Designing a minibinder against a bacterial DUF86 protein

An arginine projects from a helix of the target, a bacterial DUF86 domain-containing protein, at the edge of a largely hydrophobic patch. The 75-residue starting binder sets its second helix against this arginine and lays its third across the patch. All structures and binding outcomes here are computed, and none is measured.

Target sequence: MQRKTAKYLEDIREAAAAIREFVSGRSLADYRCDAMMRSAVERKFEIIGEAVRRIAAHDPETAARIGDQGRIISFRNVLIHGYDLIDDDEVWRVIHDHLPQLESDIGELLSGK

Starting binder: MRRRRSRGGLTNAEARAKAEEALRMYAELGDADEYNVQQLREIIEELDEDDGYASFGTTVFLIFAISYLRRRLAQ

Computed backbone of the complex, before any changes:
């Protein structure tokens, strides 16, 4: 694995961990009422999408192992065009129901190198 | 309790239905993102007969895209 790729994978892992910390101990009602927390979470999701895009551009072999690169890129494209239109309840659900799998997948890629 | 599902993701049936809905909504907009439209077509083809679960990337893309598109069309 190239050093740049490992850096981008670490950035993804760190962004995911930061999201979990931002919402730790909080409720959905807290999330709905805290625009600063929502903006911070959205920024971290953008970082994740951009890191995947950069891996795809310069390390296609590793990008193929992510398995989802096109989908994450598309997710990033939605965020930059209208994250203020995205339903907070859906973001909250993604954070709690789906983000742990991303962290696990990235950790496996990093440990295999 | 459901929060503890580390399997996370839409069922493939749910993901396919959301992708079809998103495609219809992009067709109604005048500024559809071609890359995203192509990704939606691929989701539909890939998930046609599976009983499993969509990946994290597919899940976040579809959930966020549907929410965004619904609000765009409501304006």
């Amino acid at each position: 694995m190239q050093r740049k790729t490992a850096k981008y994978l670490e950035d993804i892992r760190e962004a995911a961990a930061a999201i979990r910390e931002f919402v730790s101990g909080r409720s959905l009602a807290d999330y709905r009422c805290d625009a600063m927390m929502r903006s911070a979470v959205e920024r971290k999701f953008e970082i994740i999408g951009e890191a995947v895009r950069r891996i795809a551009a310069h390390d296609p072999e590793t990008a193929a192992r992510i398995g989802d690169q096109g989908r994450i890129i598309s997710f990033r494209n939605v965020l930059i065009h209208g994250y203020d239109l995205i339903d907070d309840d859906e973001v909250w659900r993604v954070i709690h129901d789906h983000l742990p799998q991303l962290e696990s997948d990235i950790g496996e890629l990093l440990s295999g190198k | 309790m459901r929060r503890r599902r580390s399997r996370g993701g839409l069922t493939n049936a749910e993901a396919r239905a959301k992708a079809e809905e998103a495609l219809r909504m992009y067709a109604e907009l005048g500024d559809a993102d071609e890359y995203n439209v192509q990704q939606l077509r691929e989701i539909i083809e890939e998930l046609d007969e599976d009983d499993g679960y969509a990946s994290f990337g597919t899940t976040v893309f579809l959930i966020f895209a549907i929410s965004y598109l619904r609000r765009r069309l409501a304006q």

Each step alters the reference, meaning the best design so far. Changed residues always belong to the binder, and the partners they touch belong to the target.

Step 1 makes F56W, V60I and S67F in helix 3. F56 lies against the target's H98, L99 and L102, V60 against F75 and V94, and S67 against I86 while hydrogen-bonding to the D87 backbone. Predicted binding is severely impaired. No reliable placement emerges, perhaps because the combined bulk crowds the interface.

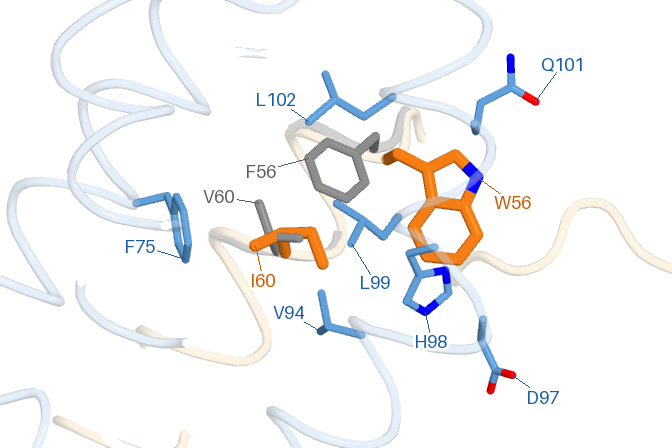
F56W and V60I overlaid on the earlier pose near the target's F75, V94 and H98, with old side chains gray, new ones orange and target residues blue. In every panel, a dashed line is a polar contact in that particular model; only those that persist from model to model count as bonds in the text.

Step 2 makes Q39M and E46D in helix 2. Q39 touches the target's G70 and hydrogen-bonds to its R71, the arginine that also forms a salt bridge with E46. The computed result is a loss relative to the reference. D46 keeps that bridge, but M39 offers only packing, and the binder's E42 loses its own bridge. Poorer polar pairing with the arginine may be the cost.

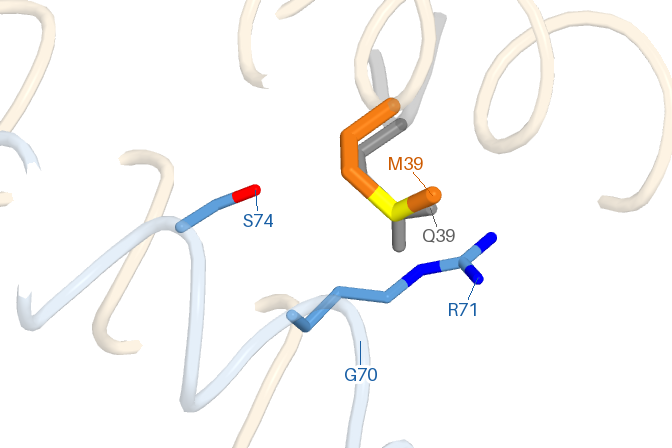
Q39M beside the target's G70, R71 and S74.

Step 3 combines G9A, at a loop residue grazing the target's H98, with Y35E, at a helix 2 ring resting on G70 and I73. By prediction, this variant may well bind far less tightly. E35 hydrogen-bonds to the target's N77, which probably cannot replace a flat ring covering the surface that glycine leaves open.

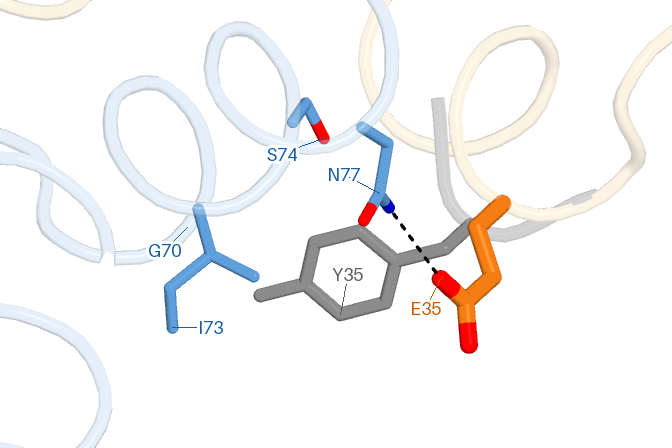
Y35E with the target's G70, I73, S74 and N77.

Step 4 makes R3H, G8K and F64L. In the opening loop, R3 has no steady partner and G8 brushes the target's D97 and H98. In helix 3, F64 reaches F75, L79, I86, V91 and V94. Modelled binding is impaired. The shorter L64 keeps only F75 and L79, though the loop changes could also be responsible.

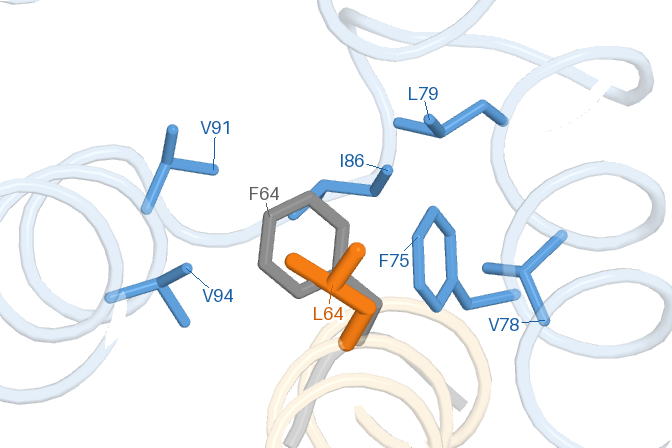
F64L among the target's F75, L79, I86, V91 and V94.

Step 5 makes I43Q, G57R and A65L. I43 in helix 2 leans on the target's R71. In helix 3, G57 skims D68, R71 and I72, and A65 skims V78. The prediction is a large loss, with no dependable pose. One possible cause is an arginine squeezed into a glycine's space, beside the target's like-charged R71.

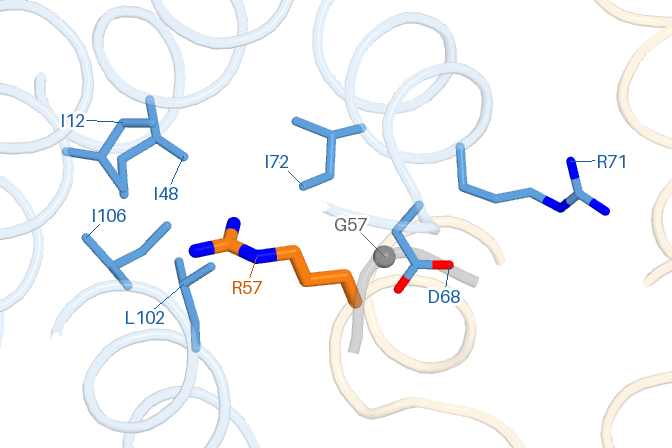
G57R overlaid on the earlier pose near the target's D68, R71 and I72.

Step 6 makes Y26V, N36S and T59K. Y26 in helix 1 has no steady partner, N36 in helix 2 hydrogen-bonds to the target's S74, and T59 in helix 3 touches H98. The variant is expected to bind much more weakly, and its position is uncertain. Serine may be too short to hold S74, but that change is not isolated.

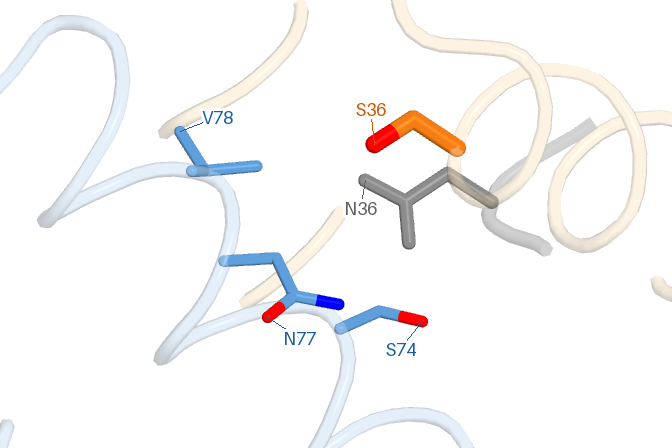
N36S near the target's S74, N77 and V78.

Step 7 pairs R7E, at a loop position without steady contact, with F64H, in the middle of the hydrophobic patch. Predicted binding is sharply impaired, and no convincing complex forms. A polar histidine ring probably suits the target's F75 and its aliphatic neighbours poorly.

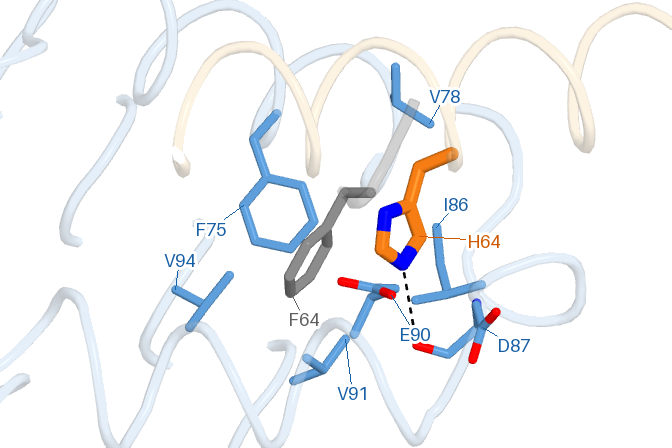
F64H among the target's F75, I86, V91 and V94.

Step 8 makes S55T and R71K. S55, just before helix 3, grazes the target's D68, and the binder's own R71, late in that helix, rests on L85. The computed result is a gain. K71 keeps L85, while T55 packs against the target's I66 and hydrogen-bonds to its backbone, so threonine's extra methyl may help seat the loop. Both changes enter the reference.

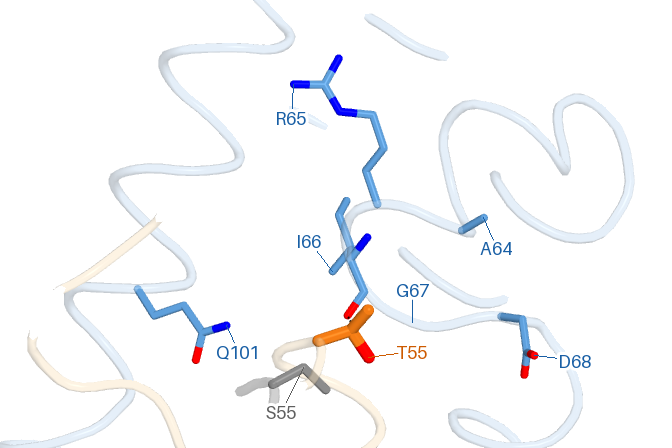
S55T beside the target's I66, G67 and D68.

Step 9 makes A54M, F56G and V60I. The backbone of loop residue A54 bonds to the target's Q101. F56 covers H98, L99 and L102 and shares a backbone hydrogen bond with I66, while V60 touches F75. By prediction, the variant may well bind more tightly. M54 only brushes Q101, the G56 backbone bonds to D105, and I60 spreads across F75, V94, H98 and L102. Removing the ring may make room for isoleucine, which fared badly alongside W56. All three changes are carried forward.

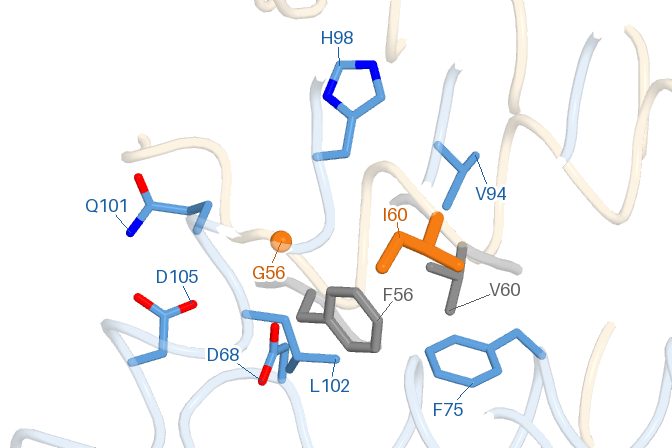
F56G and V60I with the target's F75, V94, H98, L102 and D105.

Step 10 makes R7P, G56P and F64L. R7 has no steady partner, G56 holds the target's D105, and F64 spans the patch, now including F45. Modelled binding is roughly preserved, and the reference stays. L64 again keeps only F75 and L79, while P56 lies against Q101 and L102. Either proline's packing compensates or the large ring is dispensable.

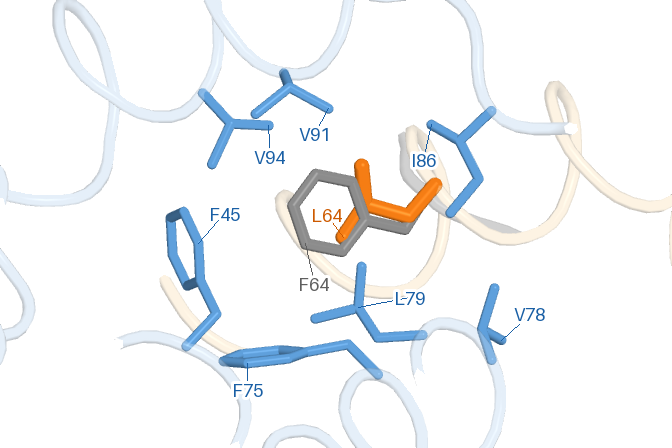
F64L among the target's F45, F75, L79 and V94.

Step 11 makes Y35L and Q39Y. Y35 covers the target's G70, I73 and S74, and Q39 touches G70 and hydrogen-bonds to R71. The prediction is a heavy loss without a settled pose. A ring at 39 apparently cannot stand in for the original pairing of tyrosine and glutamine.

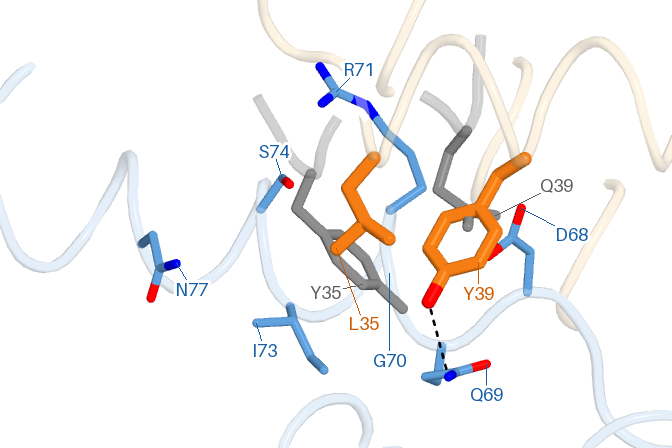
Y35L and Q39Y near the target's G70, R71, I73 and S74.

Step 12 makes R7P, N36I and I63R. R7 remains unengaged, N36 now hydrogen-bonds to the target's S74 and N77, and I63 in helix 3 touches E90, V94 and H98. The variant is expected to bind far less tightly and finds no reliable placement. Isoleucine cannot make asparagine's side-chain hydrogen bonds, so position 36 is a plausible cause.

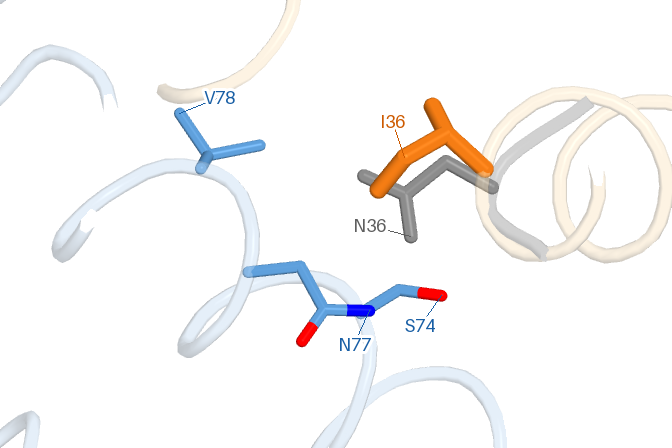
N36I overlaid on the earlier pose near the target's S74, N77 and V78.

Step 13 makes I60A, I63R and F64L, whose old side chains together cover much of the patch, including the target's F75 and V94. Predicted binding is improved, and all three join the reference. A60 touches F75 and H98, L64 touches F75, V78 and L79, and R63 lies against E90, though close to the like-charged R93. The binder's T58 gains a hydrogen bond to the target's R71, and its D33 meets N77. Smaller side chains may let the helix settle differently, but the contacts do not clearly explain the gain.

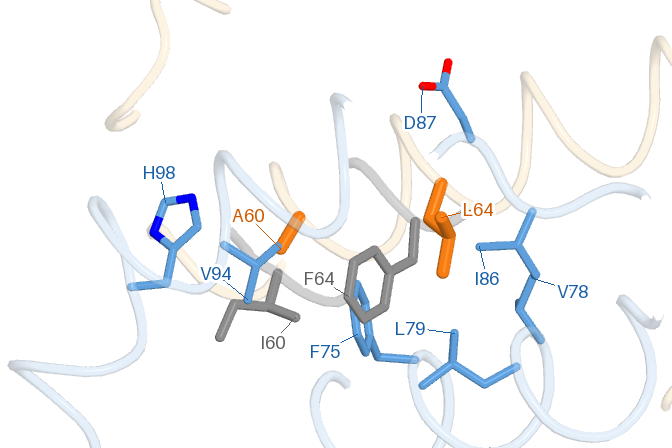
F64L and I60A beside the target's F75, V78, L79 and H98.

Step 14 makes I43Y, G56Y and L64M. I43 leans on the target's R71, the G56 backbone now bonds to H98, and L64 sits on F75, V78 and L79. The computed result is a large loss. Y43 still meets R71, Y56 only grazes D68, and M64 keeps F75 but shifts toward I86, E90 and V91. The binder's A60 loses its packing, suggesting that helix 3 is nudged off its seat.

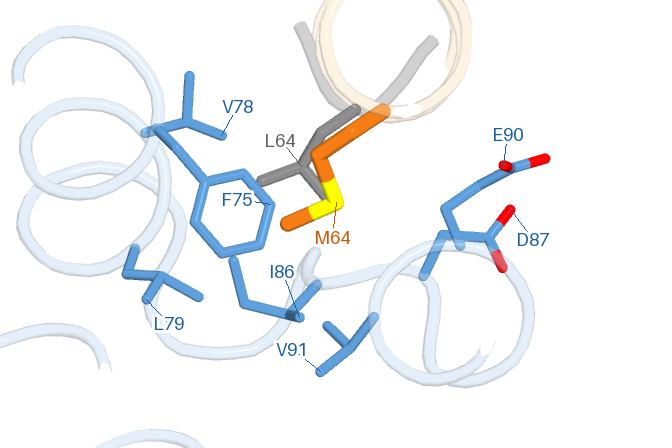
L64M among the target's F75, I86, E90 and V91.

Step 15 makes Q39I, A60R and Y68L. Q39 bonds to the target's R71, and A60 tucks against F75 and H98. Y68, in helix 3, covers V78, H81, G82 and L85 and bonds to the H81 backbone. By prediction, the variant may well bind much more weakly. The binder moves, with I39 on the target's F22, L68 on M36, and R60 bridging to the target's E42 and E46. A long charged side chain at 60 probably fits the original site poorly.

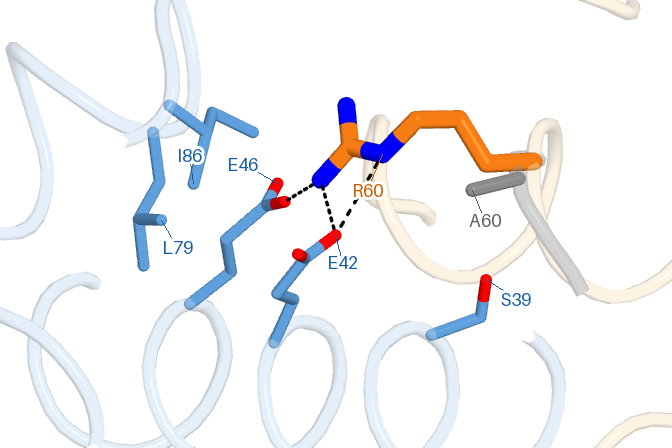
A60R with the target's E42 and E46, the old binder overlaid on the new pose.

Step 16 makes D33E, I43T and R63K. Loop residue D33 touches the target's N77, I43 its R71, and R63 its E90. Modelled binding is greatly impaired. The pose shifts, leaving E33 and K63 without steady partners and T43 bonded to the target's R43. Losing nonpolar support for the target's R71 may contribute, but the contacts leave the cause open.

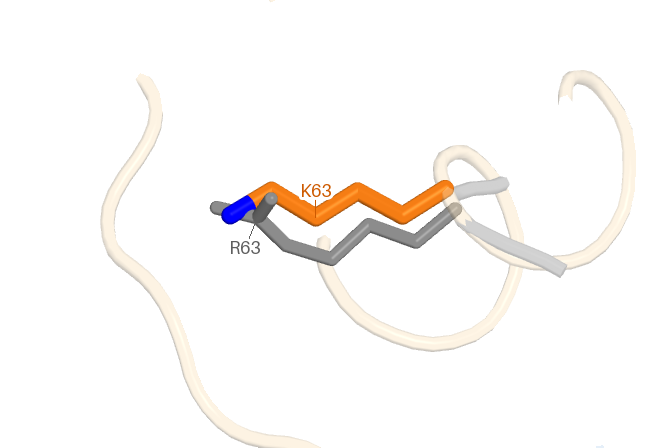
R63K with the old binder overlaid on the new pose and no target residue close enough to draw.

Step 17 makes T55P, G56W and R63M. T55 now hydrogen-bonds to the target's D68, G56 bonds to H98, and R63 rests on E90. The prediction is a steep loss. P55 and M63 keep their partners through packing alone, and W56 reaches I72, V94, H98 and L102, but the binder's T58 lets go of the target's R71. The added packing seems not to repay the disturbed hydrogen bonds.

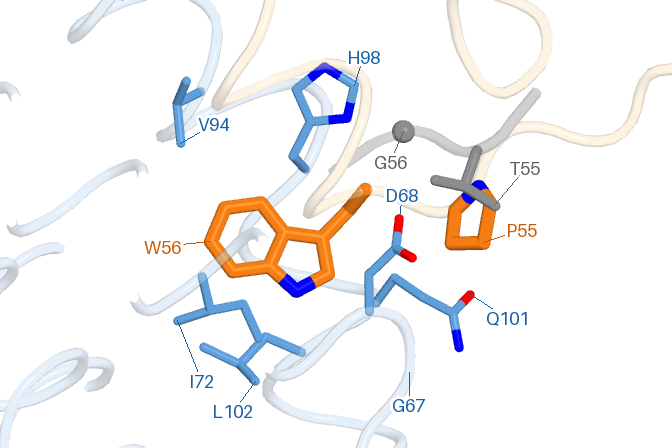
G56W and T55P with the target's D68, I72, V94, H98 and L102.

Step 18 makes D33Y, I43Y and A60S, at residues touching the target's N77, its R71, and its F75 and H98, respectively. The variant is expected to bind far less tightly, with no trustworthy pose. Either new ring could crowd the interface, or serine's hydroxyl could be ill-suited to F75.

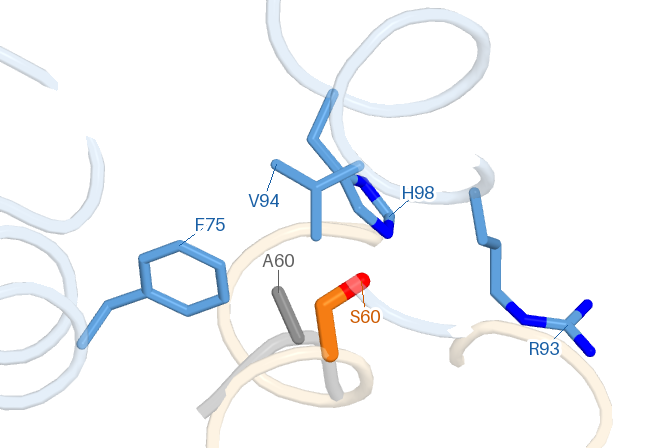
A60S overlaid on the earlier pose near the target's F75, V94 and H98.

Step 19 makes N36E, F61S and S67Y. N36 bonds to the target's S74 and N77. In helix 3, F61 lies on R71, S74 and V78, and S67 bonds to D87. Predicted binding is badly impaired, and the placement is unresolved. Removing a central ring while altering both polar anchors probably costs too much.

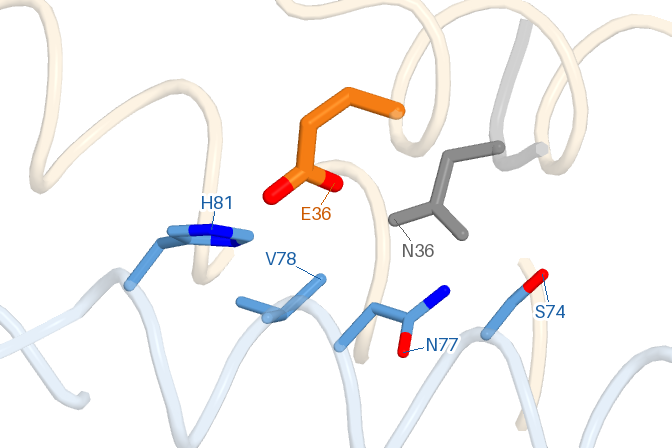
N36E overlaid on the earlier pose near the target's S74, N77 and V78.

The best design comes from step 13 and differs from the start by A54M, S55T, F56G, V60A, I63R, F64L and R71K. It is predicted to bind far better than the start, with a confidently modelled interface.

Final binder: MRRRRSRGGLTNAEARAKAEEALRMYAELGDADEYNVQQLREIIEELDEDDGYMTGGTTAFLRLAISYLRKRLAQ

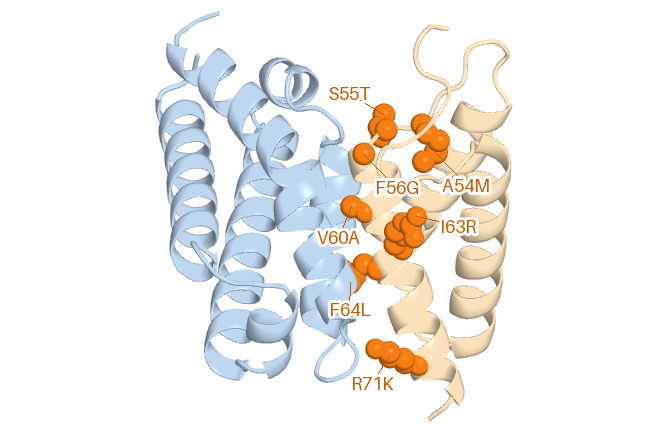
The final complex, with the target pale blue, the binder pale orange and side chains that differ from the start as orange spheres.

Because changes come in groups, advice on single positions is inference. On binder helix 2, the predictions favor a flat ring at 35 over the target's G70 and I73, and asparagine at 36 for S74 and N77. Around the target's R71 they favor glutamine at 39, isoleucine at 43, an acid at 46 and threonine at 58.

Along helix 3, they favor threonine at 55 leading into glycines at 56 and 57, then nonpolar residues near the target's F75: alanine at 60, phenylalanine at 61 and leucine at 64. Arginine is accepted at 63 beside the target's E90. Serine at 67 for D87 and tyrosine at 68 for H81 and L85 complete the interface. The predictions disfavor variants that put polar side chains at 60, 61 or 64, add rings at 43 or 67, bring a large ring back to 56, or give up the hydrogen bonds at 36 and 39.